Our target is the epoxyqueuosine reductase QueH from Brachyspira, or possibly one domain of it: MKEKLVVHTCCAVCMCYPRTLLEDYDTIFYFYNPNIYPIEEYNRRRDEFIKFTKDNNIEIHIEENEAYIKDWYNDIKGFENEPEKGARCNICFKHRIAKAFEYAHSINAKYVTTVMSVSPHKNSKAIEMIGSSIASKYDNIEYLHIDFKKKDGFKKTNIIANEAGLYRQHYCGCEFSIRN

Our starting design is a 71-residue minibinder: QPLRTFRDAAEFFAYAKRRGGVRAHDKFLDLFIRAFPGANRFSSAEAARRARDILRVLYRRFLRYLRRRRQ

Predicted starting complex, target first:
Amino acid sequence: MKEKLVVHTCCAVCMCYPRTLLEDYDTIFYFYNPNIYPIEEYNRRRDEFIKFTKDNNIEIHIEENEAYIKDWYNDIKGFENEPEKGARCNICFKHRIAKAFEYAHSINAKYVTTVMSVSPHKNSKAIEMIGSSIASKYDNIEYLHIDFKKKDGFKKTNIIANEAGLYRQHYCGCEFSIRN
Amino acid sequence: QPLRTFRDAAEFFAYAKRRGGVRAHDKFLDLFIRAFPGANRFSSAEAARRARDILRVLYRRFLRYLRRRRQ
């Protein structure tokens, strides 16, 4: 019997290749991204995630509420001017992965991971450390480390995303990462 | 200084949960994340060394936290 794995998912592009490495698990792709600004970009990524997962018969859970946006801004308060991949991004990773663990706990899932680490623009070591540290508060949930970058994972992701006609993002999603 | 050392952050936070419960775990994880060096400031090896230094400081604070809670 396959064990239940909750996969925090930033967008359809981020999951399109990494999901092929998770076939040994009973997966649920968990969309929780209150960091995405503006609301139009959020809706675009969420709606594409819904369409992609429906087209591929993928089990999902979408976690959204206006209160979560406030919670996210409270968590990163004081770090708005931090450089990309700095402390603000670490707080953002922790915020989103912690929520995935709460969901995993509520459904008695055994594992949590995130597809955020497929991007070369994200600090995979920080993500792994944060995930493992959150997991340590749960007796029966483990953070599953999978290096989605190995064997050209980002290139494979881009190829699959292009073939599927997926929206190509220009920034990680948060207001403070928008390039001018 | 004869301080207990931890292999990595996950080991420290498991210890923190065991000794201080979920509240202590969450408090000290938030402190760690906010102090954790950004990739743009240091090489990966330097970031790892600084993470260890942060954990030493947090361990001392954690022991004081436990003492105050028990009194």

The site is mostly helical. One stretch of the target presents Asn90, Ile91 and Lys94, and another runs from Lys125 through Met129 and Ser133 to Lys137. Loops nearby carry Lys85, Asn123 and Asp139. The binder meets this surface with its first two helices and the loop leading into its third.

Every structure and every change in binding here is a computational model's prediction, with no experimental observation behind it. Each mutant is built from the best binder so far, the working design, and compared with it.

## Mutant 1: Ala14 and Ala39

We begin with leucine in place of Ala14 and valine in place of Ala39. In the first helix, Ala14 makes a backbone hydrogen bond to the target's Ser136, while Ala39, in the loop, grazes the target's Lys85 and Asn123.

By the model, this mutant is much less likely to bind. Leu14 keeps the hydrogen bond and Val39 rests against the target's Asn123 and Ala126, so the contacts don't explain the loss.

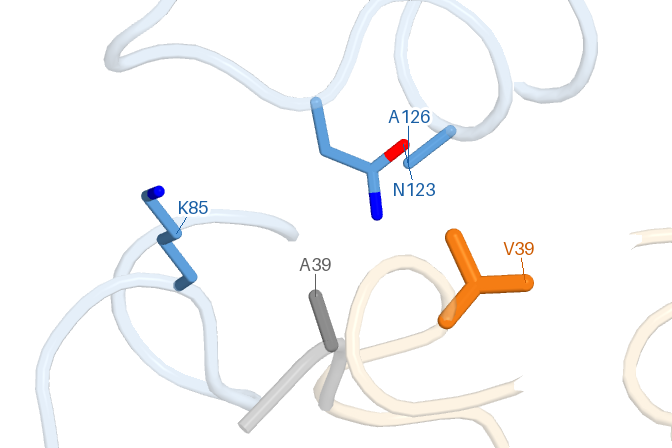
Valine in place of Ala39 near the target's Lys85, Asn123 and Ala126, with the old side chain gray, the new one orange and target residues blue. Throughout, dashed lines are the polar contacts of just the one model drawn; the discussion ignores those that don't recur across predictions.

## Mutant 2: Lys17 and Ser44

Next comes proline in place of Lys17, with alanine in place of Ser44. Lys17 lies against the target's Lys137 and forms a salt bridge with its Asp139. Ser44, in the third helix, only brushes the target's Lys125.

The predicted chance of binding falls sharply, and the binder cannot be placed reliably. Proline removes a charge and tends to break helices, making it the likelier cause, though the two substitutions aren't separated.

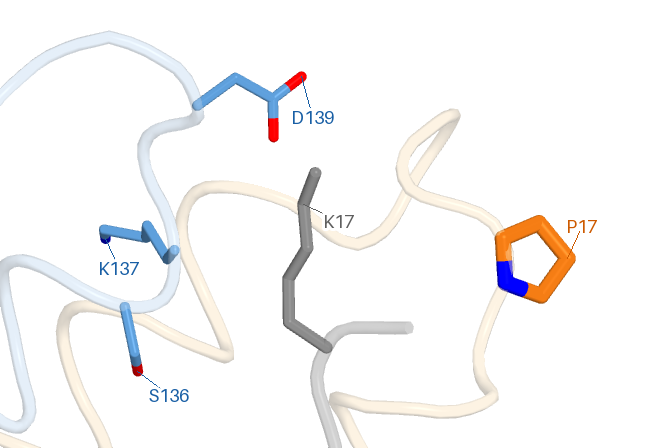
Proline in place of Lys17, laid onto the earlier pose beside the target's Ser136, Lys137 and Asp139.

## Mutant 3: Asn40

Now we put glutamate in place of Asn40, a loop residue that leans on the target's Lys85.

The model finds this about as likely to bind as before, so we keep the starting design. Glu40 holds the contact and adds a salt bridge to that lysine. An exposed charge pair may earn little because water already solvates both partners well.

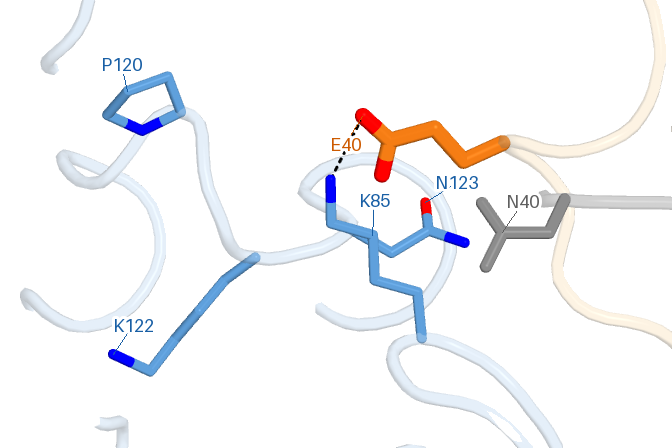
Glutamate in place of Asn40 near the target's Lys85, Lys122 and Asn123, with the old binder laid onto the new pose.

## Mutant 4: Ala14, Arg34 and Asn40

This mutant has methionine in place of Ala14, proline in place of Arg34 and aspartate in place of Asn40. Ala14 and Asn40 meet the target's Ser136 and Lys85, respectively. Arg34, in the second helix, hydrogen-bonds to the target's backbone at Asp75 and lies against its Phe79 and Ile91.

Binding becomes far less likely in the model, with no dependable pose. Proline cannot match arginine's reach and may distort the helix, but the other substitutions could contribute.

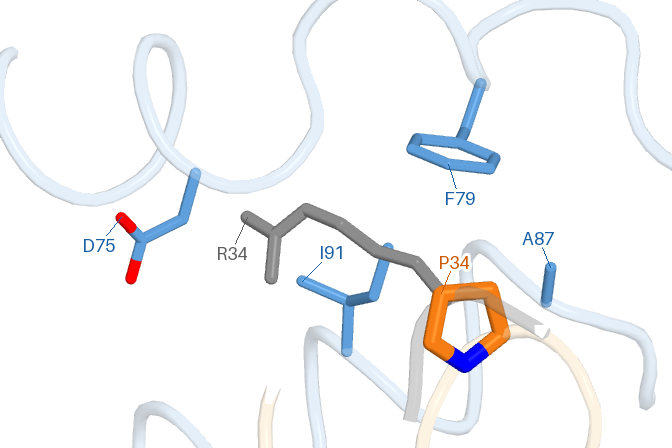
Proline in place of Arg34, with the target's Asp75, Phe79 and Ile91.

## Mutant 5: Lys17

Here the only substitution is glutamate in place of Lys17, the partner of the target's Lys137 and Asp139.

The model rates it much less likely to bind and settles on no clear pose. Reversing the charge probably turns attraction to the target's Asp139 into repulsion.

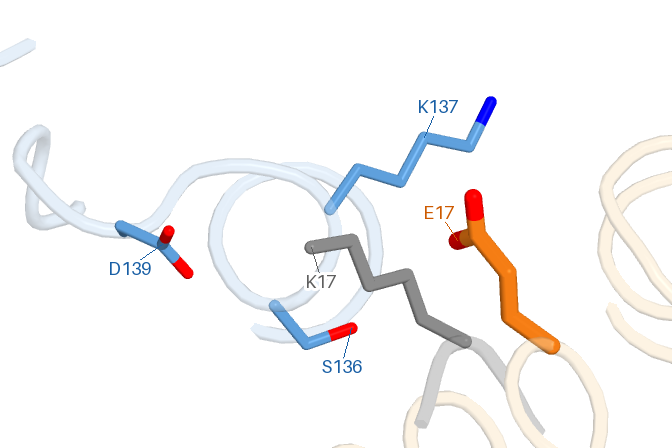
Glutamate in place of Lys17, with the target's Ser136, Lys137 and Asp139.

## Mutant 6: Phe13

We try histidine in place of Phe13, whose ring sits on the target's Ser133.

This one is less likely to bind, by the model. His13 still meets that serine, but the binder's Asp26 stops packing against the target's Lys137. A smaller, more polar ring may support this part of the interface less well.

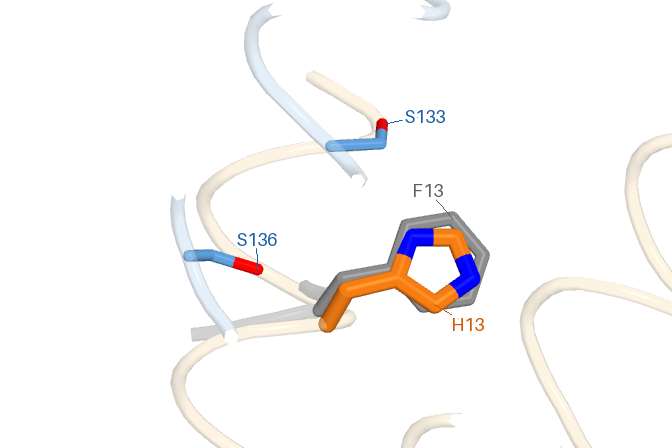
Histidine in place of Phe13, beside the target's Ser133 and Ser136.

## Mutant 7: Ala47

In the third helix, we put leucine in place of Ala47, which has no consistent contact with the target.

The model makes this mutant more likely to bind, and it becomes the working design. Leu47 just reaches the target's Asn123 and Lys125. Such light contact is a thin explanation, though leucine may also fill space at the interface edge or steady the helix.

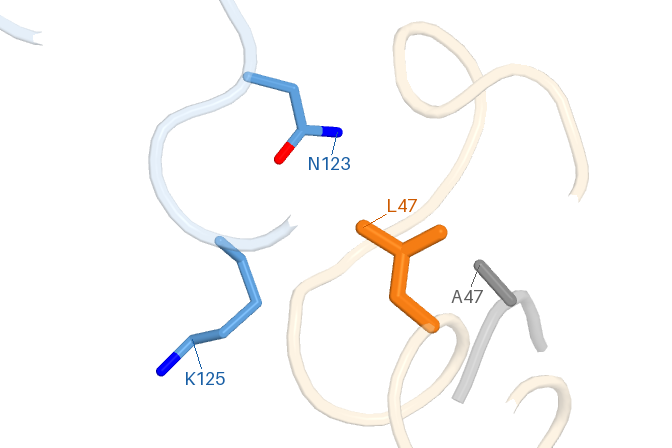
Leucine in place of Ala47, near the target's Asn123 and Lys125.

## Mutant 8: Lys17, Pro37 and Ala39

Now we have glycine in place of Lys17, glutamine in place of Pro37 and methionine in place of Ala39. Lys17 bridges to the target's Asp139, and Pro37 skims its Asn90. In the working design, Ala39 shares a backbone hydrogen bond with the target's Lys85 and touches its Asn123.

Together they lower the predicted likelihood of binding. Gly17 loses its hold on the target, and Gln37 only grazes the target's Ala87. Met39, however, settles against the target's Asn90, Ala126 and Ile130. Losing the salt bridge may outweigh that new packing, but we can't isolate either effect.

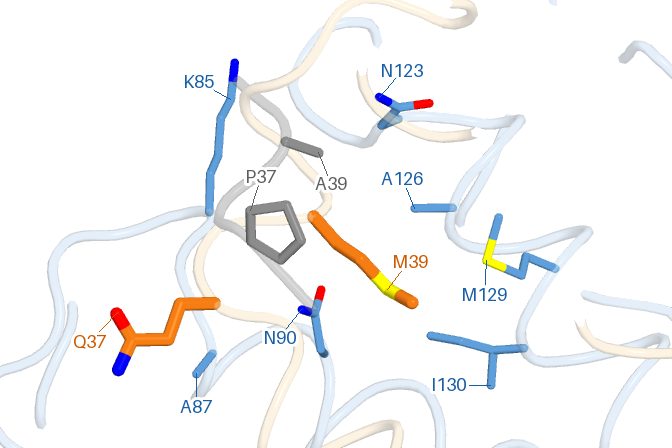
Methionine in place of Ala39 and glutamine in place of Pro37, with target residues including Ala87, Asn90, Ala126 and Ile130.

## Mutant 9: Leu29 and Asn40

Take valine in place of Leu29 and glutamine in place of Asn40. Leu29 makes a hydrophobic contact with the target's Ile134, and Asn40 rests on its Lys85.

The pair is far less likely to bind, according to the model, and the pose is uncertain. Since the similarly sized glutamate was tolerated at position 40, suspicion falls on valine, which is shorter than leucine and less suited to a helix.

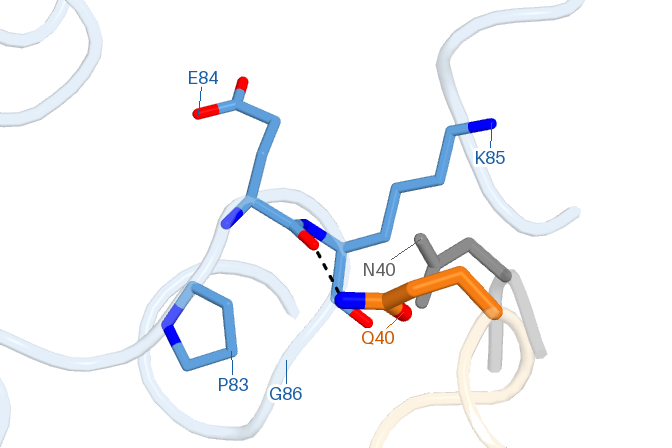
Glutamine in place of Asn40, beside the target's Pro83, Glu84, Lys85 and Gly86.

## Mutant 10: Lys17

We return to glutamate in place of Lys17, now with Leu47 present. The lysine still contacts the target's Lys137 and Asp139.

Again the model puts the chance of binding much lower and finds no reliable pose. Leu47 apparently cannot offset the charge reversal.

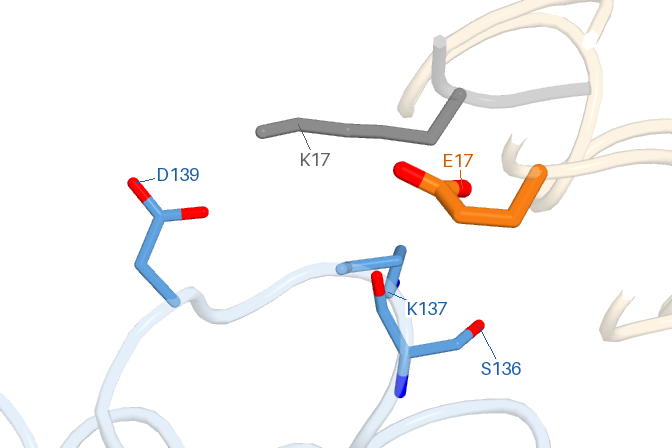
Glutamate in place of Lys17, near the target's Ser136, Lys137 and Asp139.

## Mutant 11: His25, Asn40 and Ala51

This mutant carries methionine in place of His25, tyrosine in place of Asn40 and threonine in place of Ala51. His25 hydrogen-bonds to the target's Ser136 and Ser133 backbone, and touches its Lys137. Asn40 and Ala51 meet the target's Lys85 and Met129, respectively.

Its modelled likelihood of binding drops steeply, leaving no trustworthy pose. Methionine cannot reproduce histidine's hydrogen bonds, although the added bulk at the other positions could matter too.

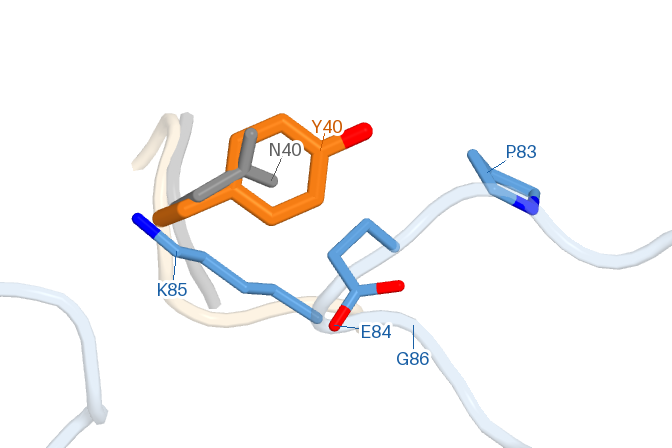
Tyrosine in place of Asn40, laid onto the earlier pose beside the target's Pro83, Glu84, Lys85 and Gly86.

## Mutant 12: Ile33 and Ser44

Consider valine in place of Ile33 and aspartate in place of Ser44. Ile33 nestles among the target's Asn90, Ile91, Lys94 and Ile130, while Ser44 brushes its Lys125.

By the model, binding is more likely, so both substitutions join Leu47 in the working design. Val33 keeps the same partners and Asp44 presses against the target's Lys125, though the binder's Ala9 and Phe32 slip off the target's Met129. A negative charge beside lysine plausibly helps, but neither substitution is tested alone.

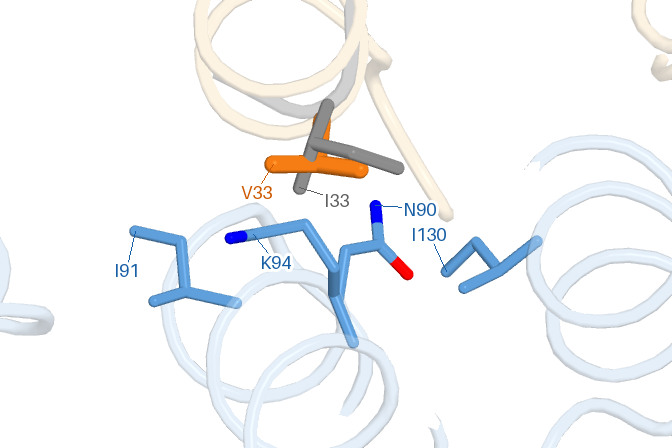
Valine in place of Ile33, among the target's Asn90, Ile91, Lys94 and Ile130.

## Mutant 13: Asn40

Next is phenylalanine in place of Asn40, which still leans on the target's Lys85.

The model judges this much less likely to bind. The pose shifts, and Phe40 finds no lasting contact. In this version of the loop, a large hydrophobic ring seems to have nowhere to settle.

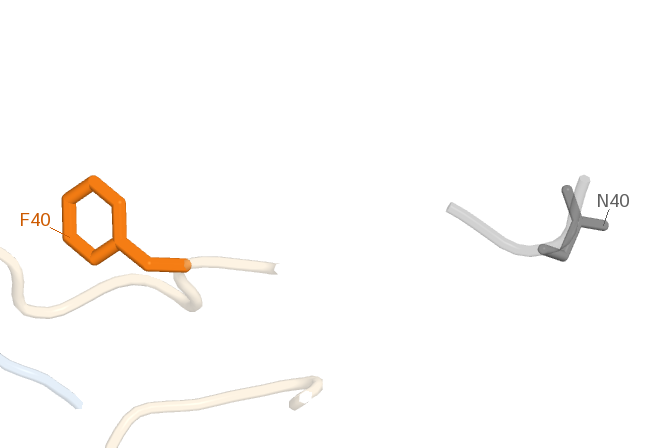
Phenylalanine in place of Asn40, with the old binder laid onto the new pose and no target residue close enough to draw.

## Mutant 14: Ala39, Asn40 and Ala48

Now we combine methionine in place of Ala39, phenylalanine in place of Asn40 and glutamate in place of Ala48. Ala39 grazes the target's Lys85 and Asn123, Asn40 rests on its Lys85, and Ala48 just reaches its Lys125.

This combination is more likely to bind, by the model, and all three substitutions enter the working design. Met39 lies against the target's Asn90, Ala126, Met129 and Ile130, with a backbone hydrogen bond to Asn90. Phe40 tucks among the target's Phe93, Lys122, Ala126 and Ile127, and pairs backbone to backbone with its Asn123. Glu48 only skims the target's Lys125 and Met129.

So the same phenylalanine that failed alone now has a largely hydrophobic seat. Met39 may set the loop so that the ring can reach it, though we can't exclude a role for Glu48.

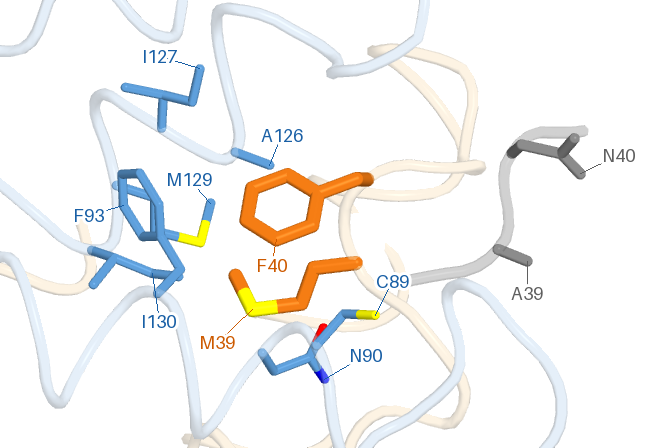
Phenylalanine in place of Asn40 and methionine in place of Ala39, with the old binder laid onto the new pose, near the target's Asn90, Phe93, Ala126, Ile127 and Ile130.

## Mutant 15: Phe13 and Met39

Here we put alanine in place of Phe13 and leucine in place of Met39. Phe13 covers the target's Ser133, and Met39 spans its Asn90, Ala126, Met129 and Ile130.

Predicted binding becomes far less likely, and no pose is convincing. Losing the ring could leave a gap, and branched leucine may fit poorly where flexible methionine lay. Either or both could be responsible.

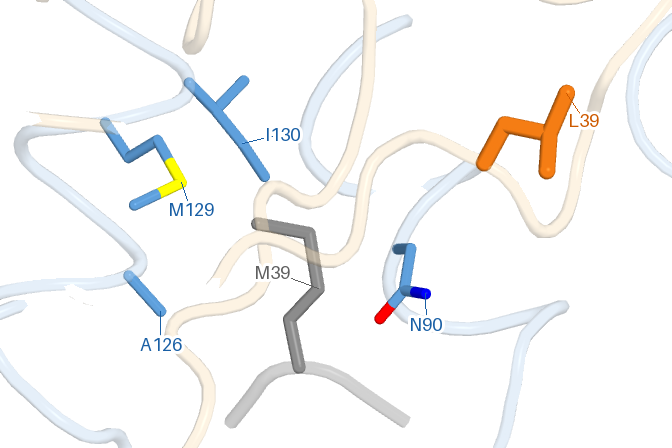
Leucine in place of Met39, laid onto the earlier pose among the target's Asn90, Ala126, Met129 and Ile130.

## Mutant 16: Ala9 and Leu29

We try methionine in place of Ala9 and serine in place of Leu29. In the working design, Ala9 touches the target's Met129, and Leu29 sits against its Lys94, Ser133 and Ile134.

The model finds the result less likely to bind. Met9 keeps its partner, but Ser29 only grazes the target's Lys94, and the binder's Ala14 loses its hydrogen bond to the target's Ser136. Lost hydrophobic packing at position 29 is the likelier cause, consistent with the valine mutant.

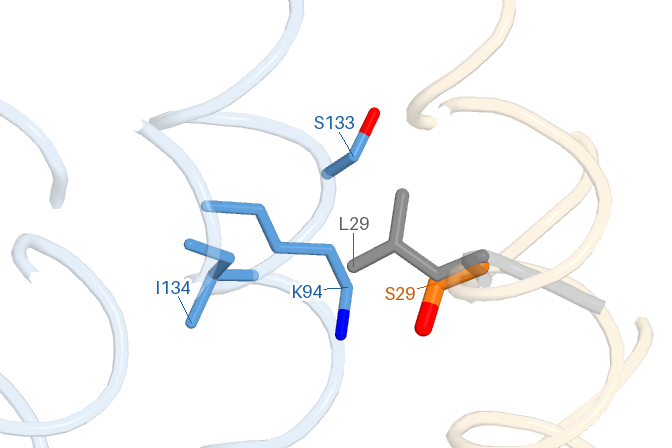
Serine in place of Leu29, with the target's Lys94, Ser133 and Ile134.

## Mutant 17: Pro37 and Leu47

This mutant has alanine in place of Pro37 and alanine in place of Leu47. Pro37 skims the target around Lys85 and Ala87, while Leu47 now lies firmly against the target's Lys125, Ala126 and Met129.

The chance of binding goes down, by the model. Ala37 makes no steady contact, Ala47 makes only light ones, and the binder's Phe32 and Met39 come away from the target's Met129. That fits the earlier gain from leucine, although removing proline may also loosen the loop.

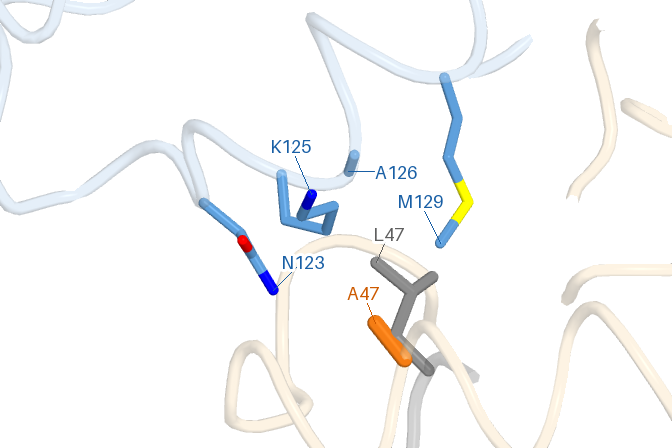
Alanine in place of Leu47, near the target's Asn123, Lys125, Ala126 and Met129.

## The final design

The best design overall is mutant 14, carrying Val33, Met39, Phe40, Asp44, Leu47 and Glu48. By the model, it is far more likely to bind than the starting design, and its interface is predicted with confidence.

Its sequence is: QPLRTFRDAAEFFAYAKRRGGVRAHDKFLDLFVRAFPGMFRFSDAELERRARDILRVLYRRFLRYLRRRRQ

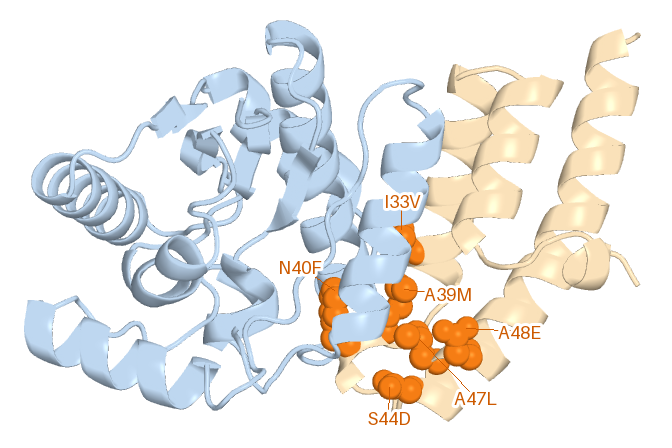
The final complex, with the target pale blue, the binder pale orange and the side chains that differ from the start as orange spheres.

## What this target wants

The predictions favor a binder that covers the target's hydrophobic surface while keeping a few well-placed polar contacts. In the first helix, that means phenylalanine at position 13, over the target's Ser133, and a positive side chain at 17, facing its Asp139. In the second, the favored designs keep His25 for hydrogen bonding, Leu29 against the target's Ile134, a branched hydrophobic residue at 33 and Arg34 reaching toward the target's Asp75, although these positions were only changed in combinations.

In the loop, the model favors Met39 and Phe40 together, filling the surface around the target's Phe93, Ala126, Ile127 and Ile130. In the third helix, it favors leucine at 47, with acidic residues near the target's Lys125 as a less certain benefit.

The predictions argue against a negative charge at 17, a more polar ring at 13 and, more tentatively, proline at helical contacts or smaller residues at 29. They also argue against putting phenylalanine at 40 by itself, since that ring finds its seat on the target only with the accompanying substitutions.